# Editing a nanobody against Cyanothece NifK

A lone lysine stands out on the helical patch we are looking at, with hydrophobic side chains beside it and several acidic ones beyond. The patch belongs to our target, NifK from Cyanothece PCC 8801, and our binder is a nanobody. All structures and binding effects here are computed by a model, not measured.

The target, possibly one domain of the protein: MTIEEIQGKIRRLNSKAGQMKMDLHDLAEGLPTDFEQLMDVAAATYEIYRQLDELKQQLKTLEKAK

The starting nanobody, numbered sequentially along its chain: EVQLLESGGGEVQPGGSLRLSCAASGFTVSDYVMSWYRQAPGKQREWVSTIHTDGFILYAESVKGRFTISRDNAKNTLYLQMSSLRAEDTAVYYCAALDLELPLLAIIRASRAKYWGQGTLVTVKP

Folding the sequences together gives this model.
């Protein structure tokens, strides 16, 4: 991926991360209601941040290679 | 006319593999948030996996690492590749289209699903 493509993906994932934080917050506020969904919501949140961390490392590597 | 047609279900031994297909007509799959759900007899419908319009993918923890969602835009078809199947995977599998970007809880609940397929039965033998 190019630097521009990575930056675009980071922007889209940051937007999804904001939405996911609200899902996690709302689920927590309503506990014990819907506790069965805790693992799925937490895992989705983790996956978004895992991908963001990977992309930010890729971007840092490409910017150093200039 | 909008249709979603699932296929590929059947009987399989534990540890086996199946690929489910969901052929869409009347709309373009890449314009929709596409999801798989499943329902075992006597149980509530359960979210399995989602592919968003931009290609972002999420899986339920119960299937992560064993199932792969994909789409083929040229064939206008959604797929679910299932491997390492277990008895608890026995269910009718449904594909669904949601025409809005939704919070994950709304996707999990399927509260705003616009189109549904009729389902395909997957039976994993005990």
């Amino acid at each position: 991926m190019t630097i521009e493509e990575i930056q675009g993906k980071i922007r889209r994932l940051n937007s999804k991360a904001g939405q996911m934080k609200m899902d996690l917050h709302d689920l927590a506020e309503g506990l014990p209601t819907d506790f069965e969904q805790l693992m799925d919501v937490a895992a989705a949140t983790y996956e978004i941040y895992r991908q963001l961390d990977e992309l930010k490392q890729q971007l840092k590597t490409l910017e150093k290679a200039k | 006319e909008v249709q979603l047609l699932e296929s590929g279900g059947g009987e399989v031994q534990p540890g086996g593999s199946l690929r489910l297909s969901c052929a869409a007509s009347g709309f373009t799959v890449s314009d929709y948030v596409m999801s798989w759900y499943r329902q075992a007899p006597g149980k509530q419908r359960e979210w399995v996996s989602t592919i968003h319009t931009d290609g972002f993918i999420l899986y339920a923890e119960s299937v992560k690492g064993r199932f792969t969602i994909s789409r083929d835009n040229a064939k206008n078809t959604l797929y679910l590749q299932m491997s390492s199947l277990r008895a608890e995977d026995t269910a009718v599998y449904y594909c669904a289209a949601l025409d809005l970007e939704l919070p994950l809880l709304a996707i999990i609940r399927a509260s705003r699903a616009k189109y549904w397929g009729q389902g395909t039965l997957v039976t994993v033998k005990p």

That lysine is target K16, and the binder's CDR2 loop sits against it. CDR3 lies across target M20, D23, D34, Q37 and V41, while the framework meets the region around target D40. Each candidate edits the best design so far and is compared with it.

Candidate 1 is V29F+E101D. V29, in CDR1, has no steady target contact, and E101, in CDR3, grazes target K16. Predicted affinity turns out about the same. F29 stays off the target and D101 only brushes target Q19, so both probably lie too far out to matter much. We keep the starting design.

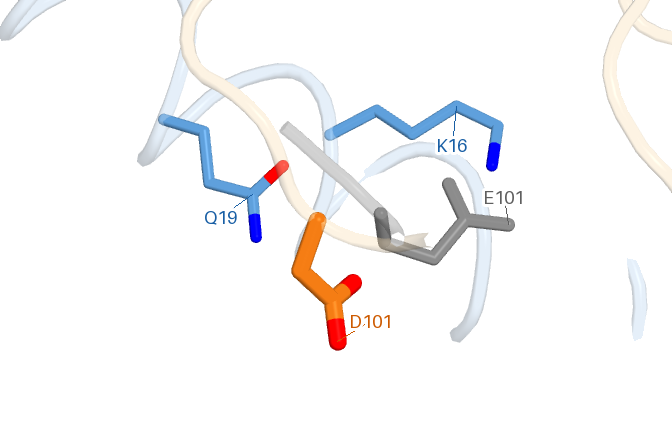
E101D near target K16 and Q19, with the old side chain gray, the new one orange and target residues blue. These views use one predicted model apiece and draw its polar contacts as dashes; the text counts only contacts that most of the models share.

Candidate 2 is D54Q+L58F, in CDR2. D54 forms a salt bridge with target K16, and L58 rests on target A44. The pair weakens predicted binding, and the model cannot place the binder reliably. The lost charge or the bulkier ring could be responsible.

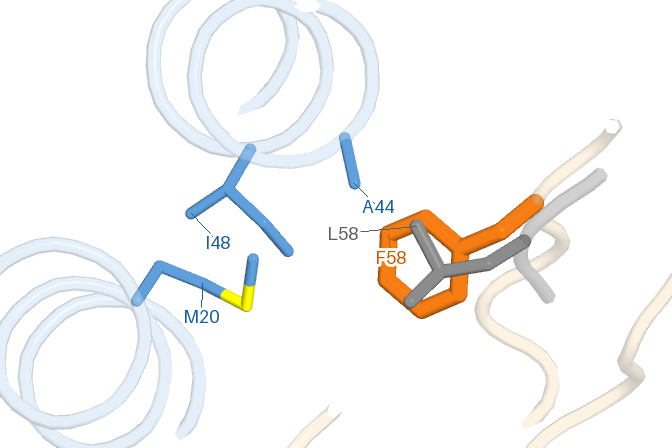
L58F with target M20, A44 and I48.

Candidate 3 is L104V+L105D, in CDR3. L104 lies against target M20 and makes a backbone hydrogen bond to target D23, while L105 touches target D23 and V41. With these edits in place, predicted binding falls sharply, and no dependable pose emerges. Valine may leave a gap, and aspartate may be repelled by its acidic surroundings.

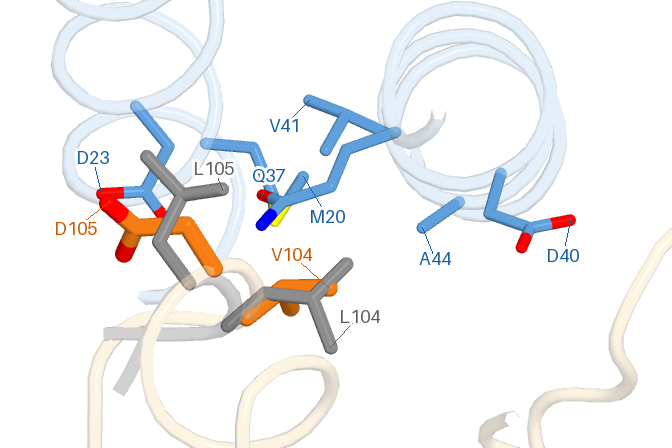
L104V+L105D with target M20, D23, Q37, D40, V41 and A44.

Candidate 4 is L105N alone, replacing the leucine against target D23 and V41. Modelled affinity comes out lower, with the pose uncertain. Asparagine is neutral, so losing hydrophobic surface here seems costly even without added charge.

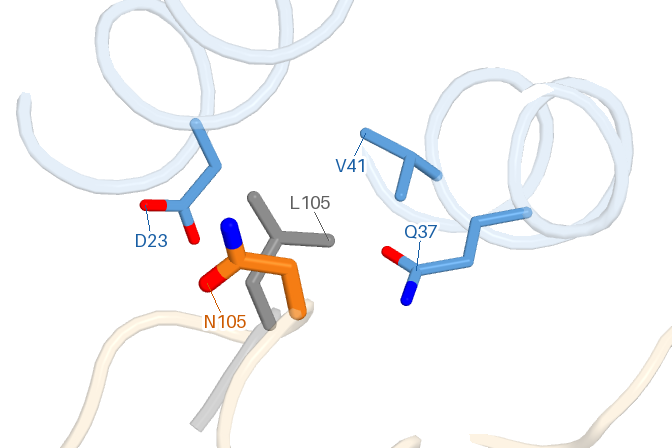
L105N with target D23, Q37 and V41.

Candidate 5 is R109A, in CDR3, where the arginine forms a salt bridge with target D34. The edit leaves predicted binding roughly as it is. Alanine makes no lasting contact, and binder L104 picks up target V41. The bridge apparently adds little on balance, and we stay with the starting design.

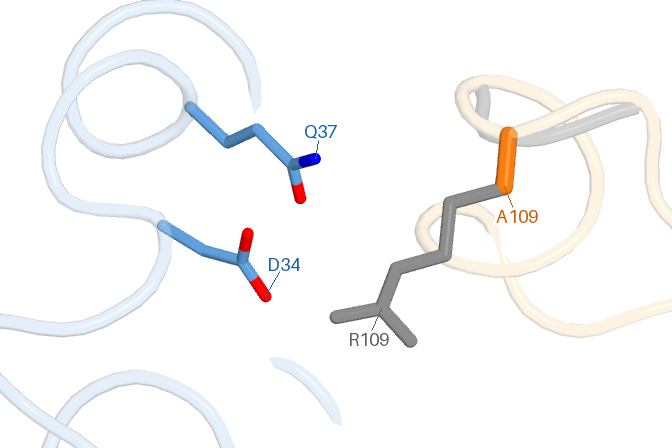
R109A with target D34 and Q37.

Candidate 6 is H52Q+R109L. H52, in CDR2, just reaches target K16, and R109 pairs with target D34. With both in place, predicted binding rises. Q52 hydrogen-bonds to target K16, and L109 settles against target Q37. Binder L104 gains target V41, while L105 trades target D23 for D34 and Q37. Either the hydrogen bond or the repacked loop could explain the gain, and we carry both edits forward.

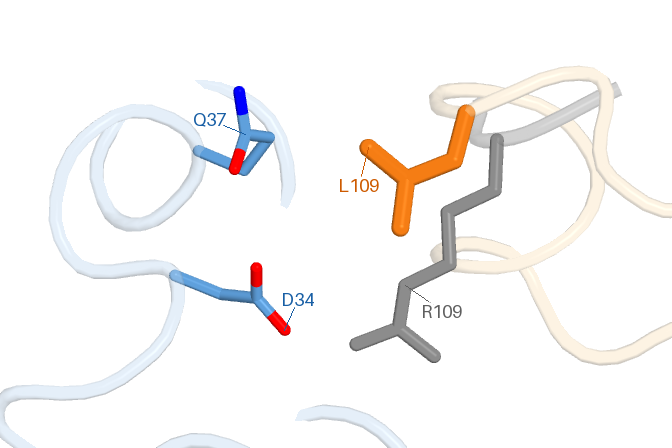
R109L with target D34 and Q37.

Candidate 7 is D54S+L58P, again replacing the partners of target K16 and A44. Predicted affinity turns out far lower, and the model finds no convincing arrangement. Serine gives up the salt bridge and proline may distort the backbone, but we cannot separate their effects.

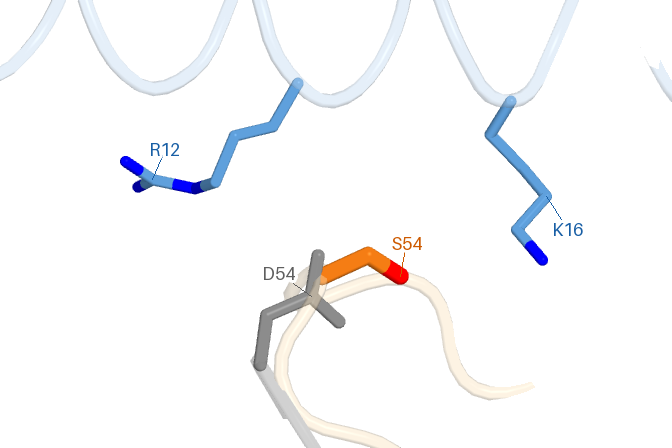
D54S with target R12 and K16.

Candidate 8 is P103N+L105W. P103, in CDR3, skims target D23, and L105 now lies against target D34 and Q37. These edits weaken modelled binding. N103 still only skims target D23. W105 keeps the leucine's partners, adds target D23 and L27, and hydrogen-bonds to the backbone of that aspartate. The contacts do not explain the loss.

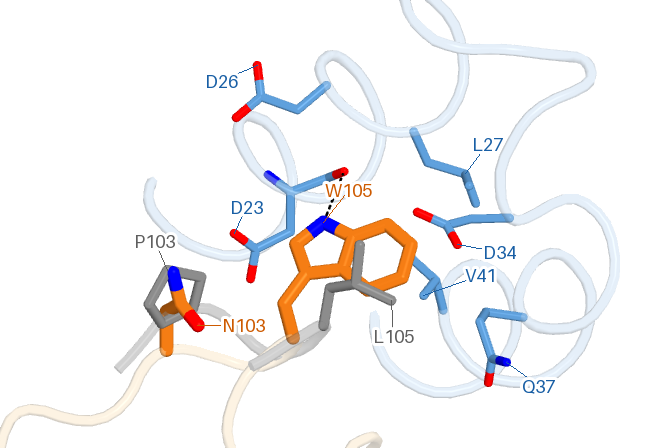
P103N+L105W with target D23, D26, L27, D34, Q37 and V41.

Candidate 9 is P103E+L105N, at the same positions beside target D23, D34 and Q37. With this pair in place, computed binding falls. E103 has no steady contact, and N105 only brushes target Q19 and D23. The pose shifts: binder Q44 finds target E36 and binder I107 finds target M20 and D23, but L58 leaves target A44 and framework E61 leaves target D40 and A43. A more polar loop may no longer hold the nanobody in position.

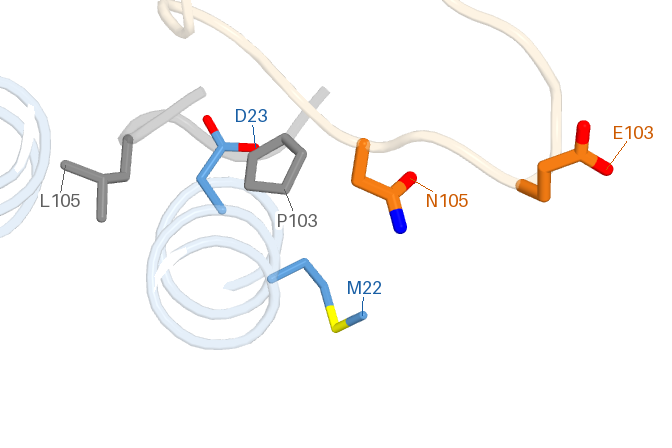
P103E+L105N with target M22 and D23, the old binder laid onto the new pose.

Candidate 10 is L105F, putting a ring in place of the leucine on target D34 and Q37. Expected affinity is lower. F105 meets target D23, L27 and V41 and makes a backbone hydrogen bond to the aspartate. Other binder residues gain contacts, though L104 loses target V41. Being hydrophobic is apparently not enough at 105, and shape probably matters too.

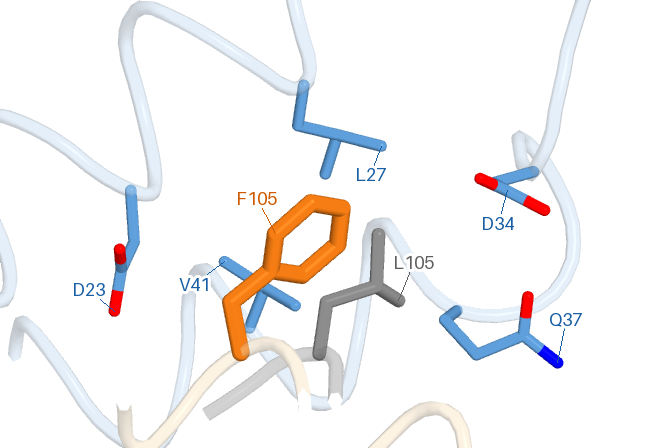
L105F with target D23, L27, D34, Q37 and V41.

Candidate 11 is F56W+L105W. F56, in CDR2, covers target L13, K16 and I48, and L105 touches target D34 and Q37. The two tryptophans greatly weaken predicted binding, leaving no trustworthy pose. One or both may be too large for the available space.

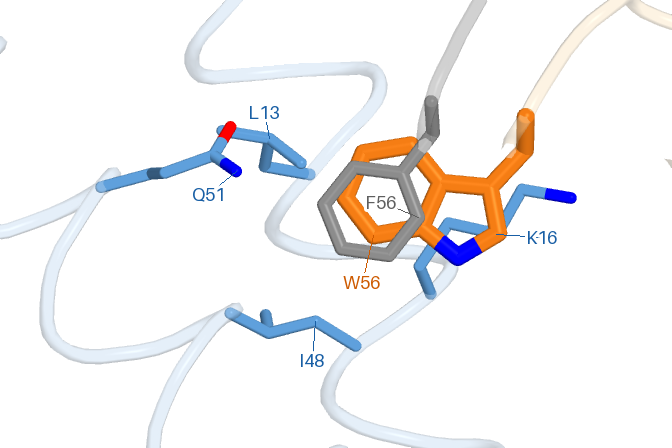
F56W with target L13, K16, I48 and Q51.

Candidate 12 is L105Q, again changing the contact with target D34 and Q37. With glutamine in place, predicted binding falls steeply, and the binder's placement is unresolved. As with asparagine, a polar amide seems a poor substitute for leucine's hydrocarbon.

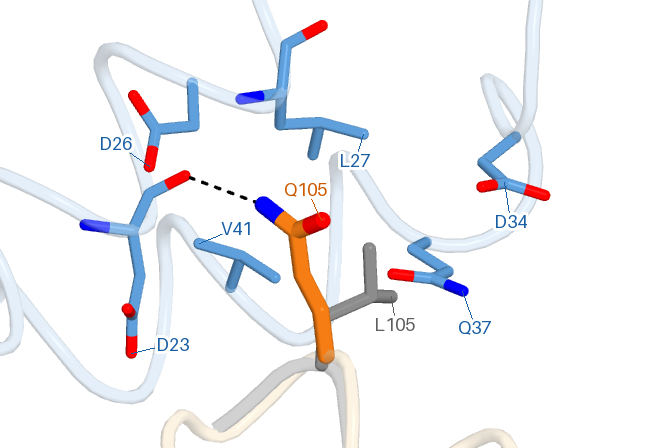
L105Q with target D23, D26, L27, D34, Q37 and V41.

Candidate 13 is F56M+E101S. F56 sits on target L13, K16 and I48, while E101 grazes target Q19. Modelled affinity turns out lower. M56 keeps the same partners, and S101 makes no steady contact. In CDR3, I108 gains target D40 and V41, while L104 loses target V41 and L105 loses target D34 and Q37. That rearrangement may be the cost, though we cannot assign it to either edit.

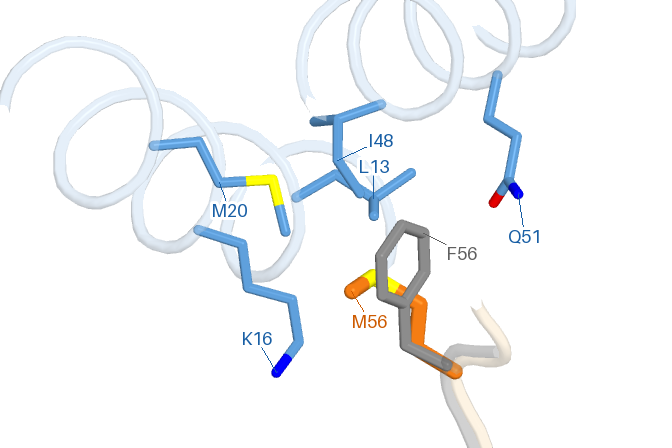
F56M with target L13, K16, M20, I48 and Q51.

Candidate 14 is F56L+L104I. F56 touches target L13, K16 and I48, and L104 touches target M20 and V41, with a backbone hydrogen bond to target D23. The pair strengthens predicted binding. L56 retains only target K16, and I104 keeps target M20 and the hydrogen bond. Binder L58 adds target E47, and L105 moves from target D34 and Q37 to D23, gaining its own backbone hydrogen bond. Better seating of CDR3 may be the reason, and we carry both edits forward.

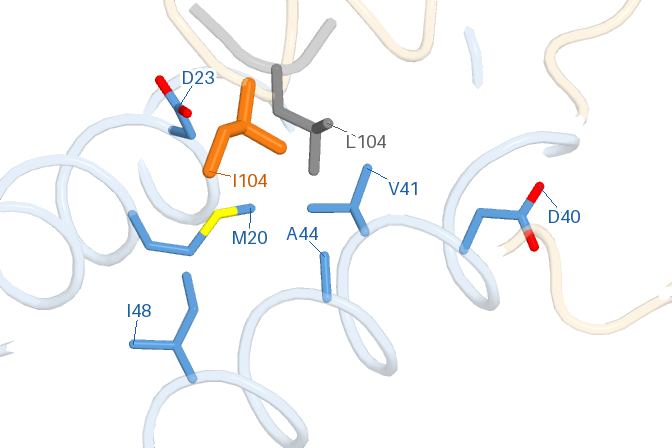
L104I with target M20, D23, D40, V41, A44 and I48.

Candidate 15 is I104L+L109R, restoring two starting residues. I104 engages target M20 and D23, and L109 lies on target D34 and Q37. With these in place, predicted binding falls. L104 keeps those contacts and R109 regains the salt bridge to target D34, but binder L105 loses target L27 and I108 loses target Q37. The bridge seems not to make up for looser packing.

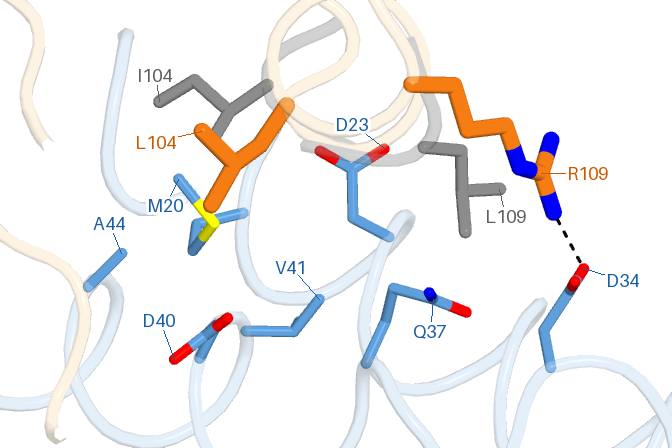
I104L+L109R with target M20, D23, D34, Q37, D40, V41 and A44.

Candidate 16 is Q52H, another return to a starting residue, replacing the glutamine that hydrogen-bonds to target K16. Predicted affinity turns out higher, and we keep the edit. H52 now leans on that lysine, and binder L56 gains target L13. Packing may be worth more here than the hydrogen bond. This also suggests that R109L drove the gain in candidate 6, although the surrounding residues have since changed.

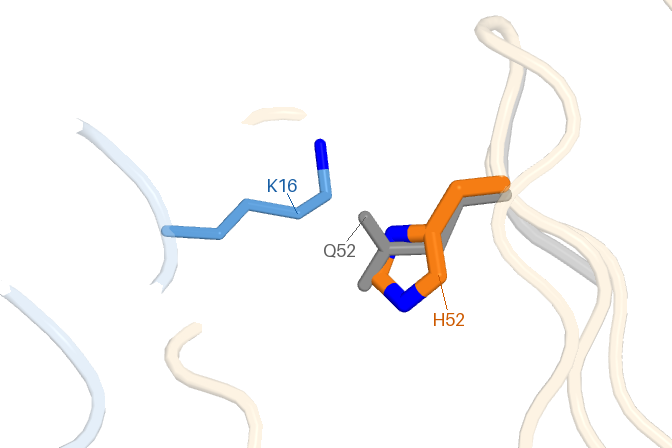
Q52H with target K16.

Candidate 17 is L56I+L105I. L56 touches target L13 and K16, and L105 touches target D23 and L27, with a backbone hydrogen bond to the aspartate. The edits weaken modelled binding severely. I56 adds target K9, I105 meets target D23 and V41, and I104 reaches target K16. But D54 loses its salt bridge, and both backbone hydrogen bonds to target D23 disappear. Branching nearer the backbone may unseat one or both loops.

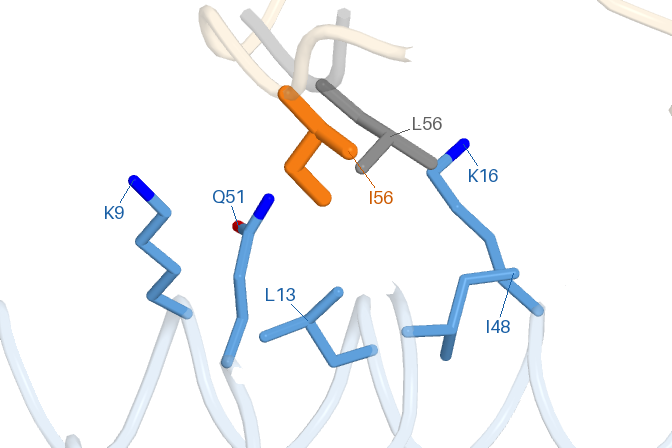
L56I with target K9, L13, K16, I48 and Q51.

Candidate 18 is L58M+P103M. L58 rests on target A44 and E47, and P103 brushes target D23. With two methionines in place, predicted binding falls a long way, and there is no reliable pose to inspect. Losing leucine's compact fit or proline's rigidity could account for it.

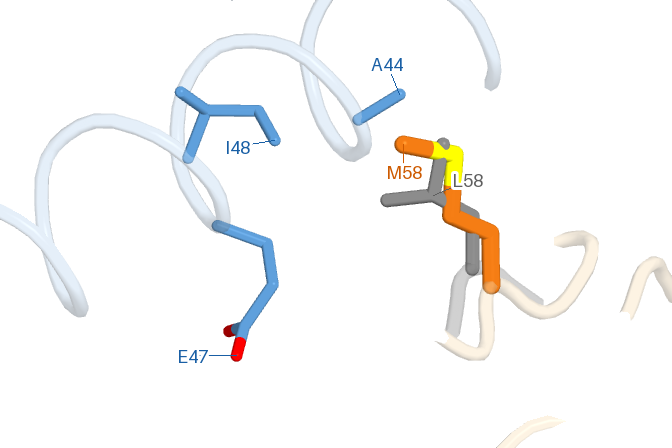
L58M with target A44, E47 and I48.

The best design overall is candidate 16, which differs from the start by F56L+L104I+R109L. It is predicted to bind far better than the starting nanobody, with moderate confidence in the modelled interface.

Its sequence: EVQLLESGGGEVQPGGSLRLSCAASGFTVSDYVMSWYRQAPGKQREWVSTIHTDGLILYAESVKGRFTISRDNAKNTLYLQMSSLRAEDTAVYYCAALDLELPILAIILASRAKYWGQGTLVTVKP

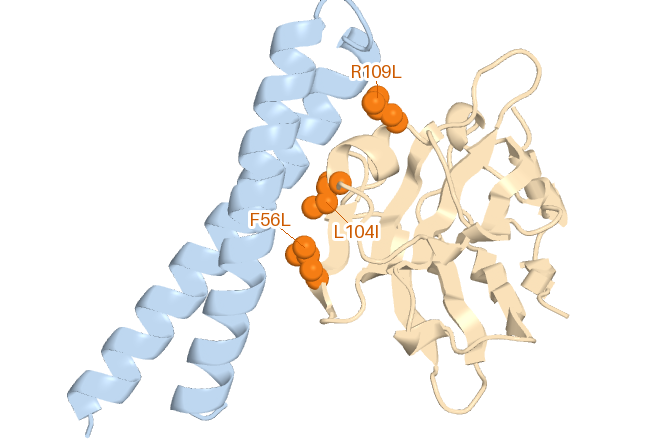
The final complex, with the target pale blue, the binder pale orange and side chains that differ from the start as orange spheres.

So what does this target want? Around target K16, the predictions favor an aspartate at binder 54 for the salt bridge, with histidine at 52 and leucine at 56 packed alongside. Binder L58 covers target A44 and E47, and framework W47 and E61 hold target D40. In CDR3 they favor aliphatic side chains: I104 on target M20 and L105 on target L27, both with backbone hydrogen bonds to target D23, then I108 and L109 around target Q37.

The predictions argue most clearly against replacing L105, since asparagine, glutamine and phenylalanine each do worse on their own. They also disfavor changing binder 54, 58 or 103, or putting tryptophan, methionine or isoleucine at 56, though that evidence comes only from paired edits. For all the acidic residues on this surface, the modelled preference is for snug, medium-sized hydrophobic side chains over added bulk or an extra salt bridge.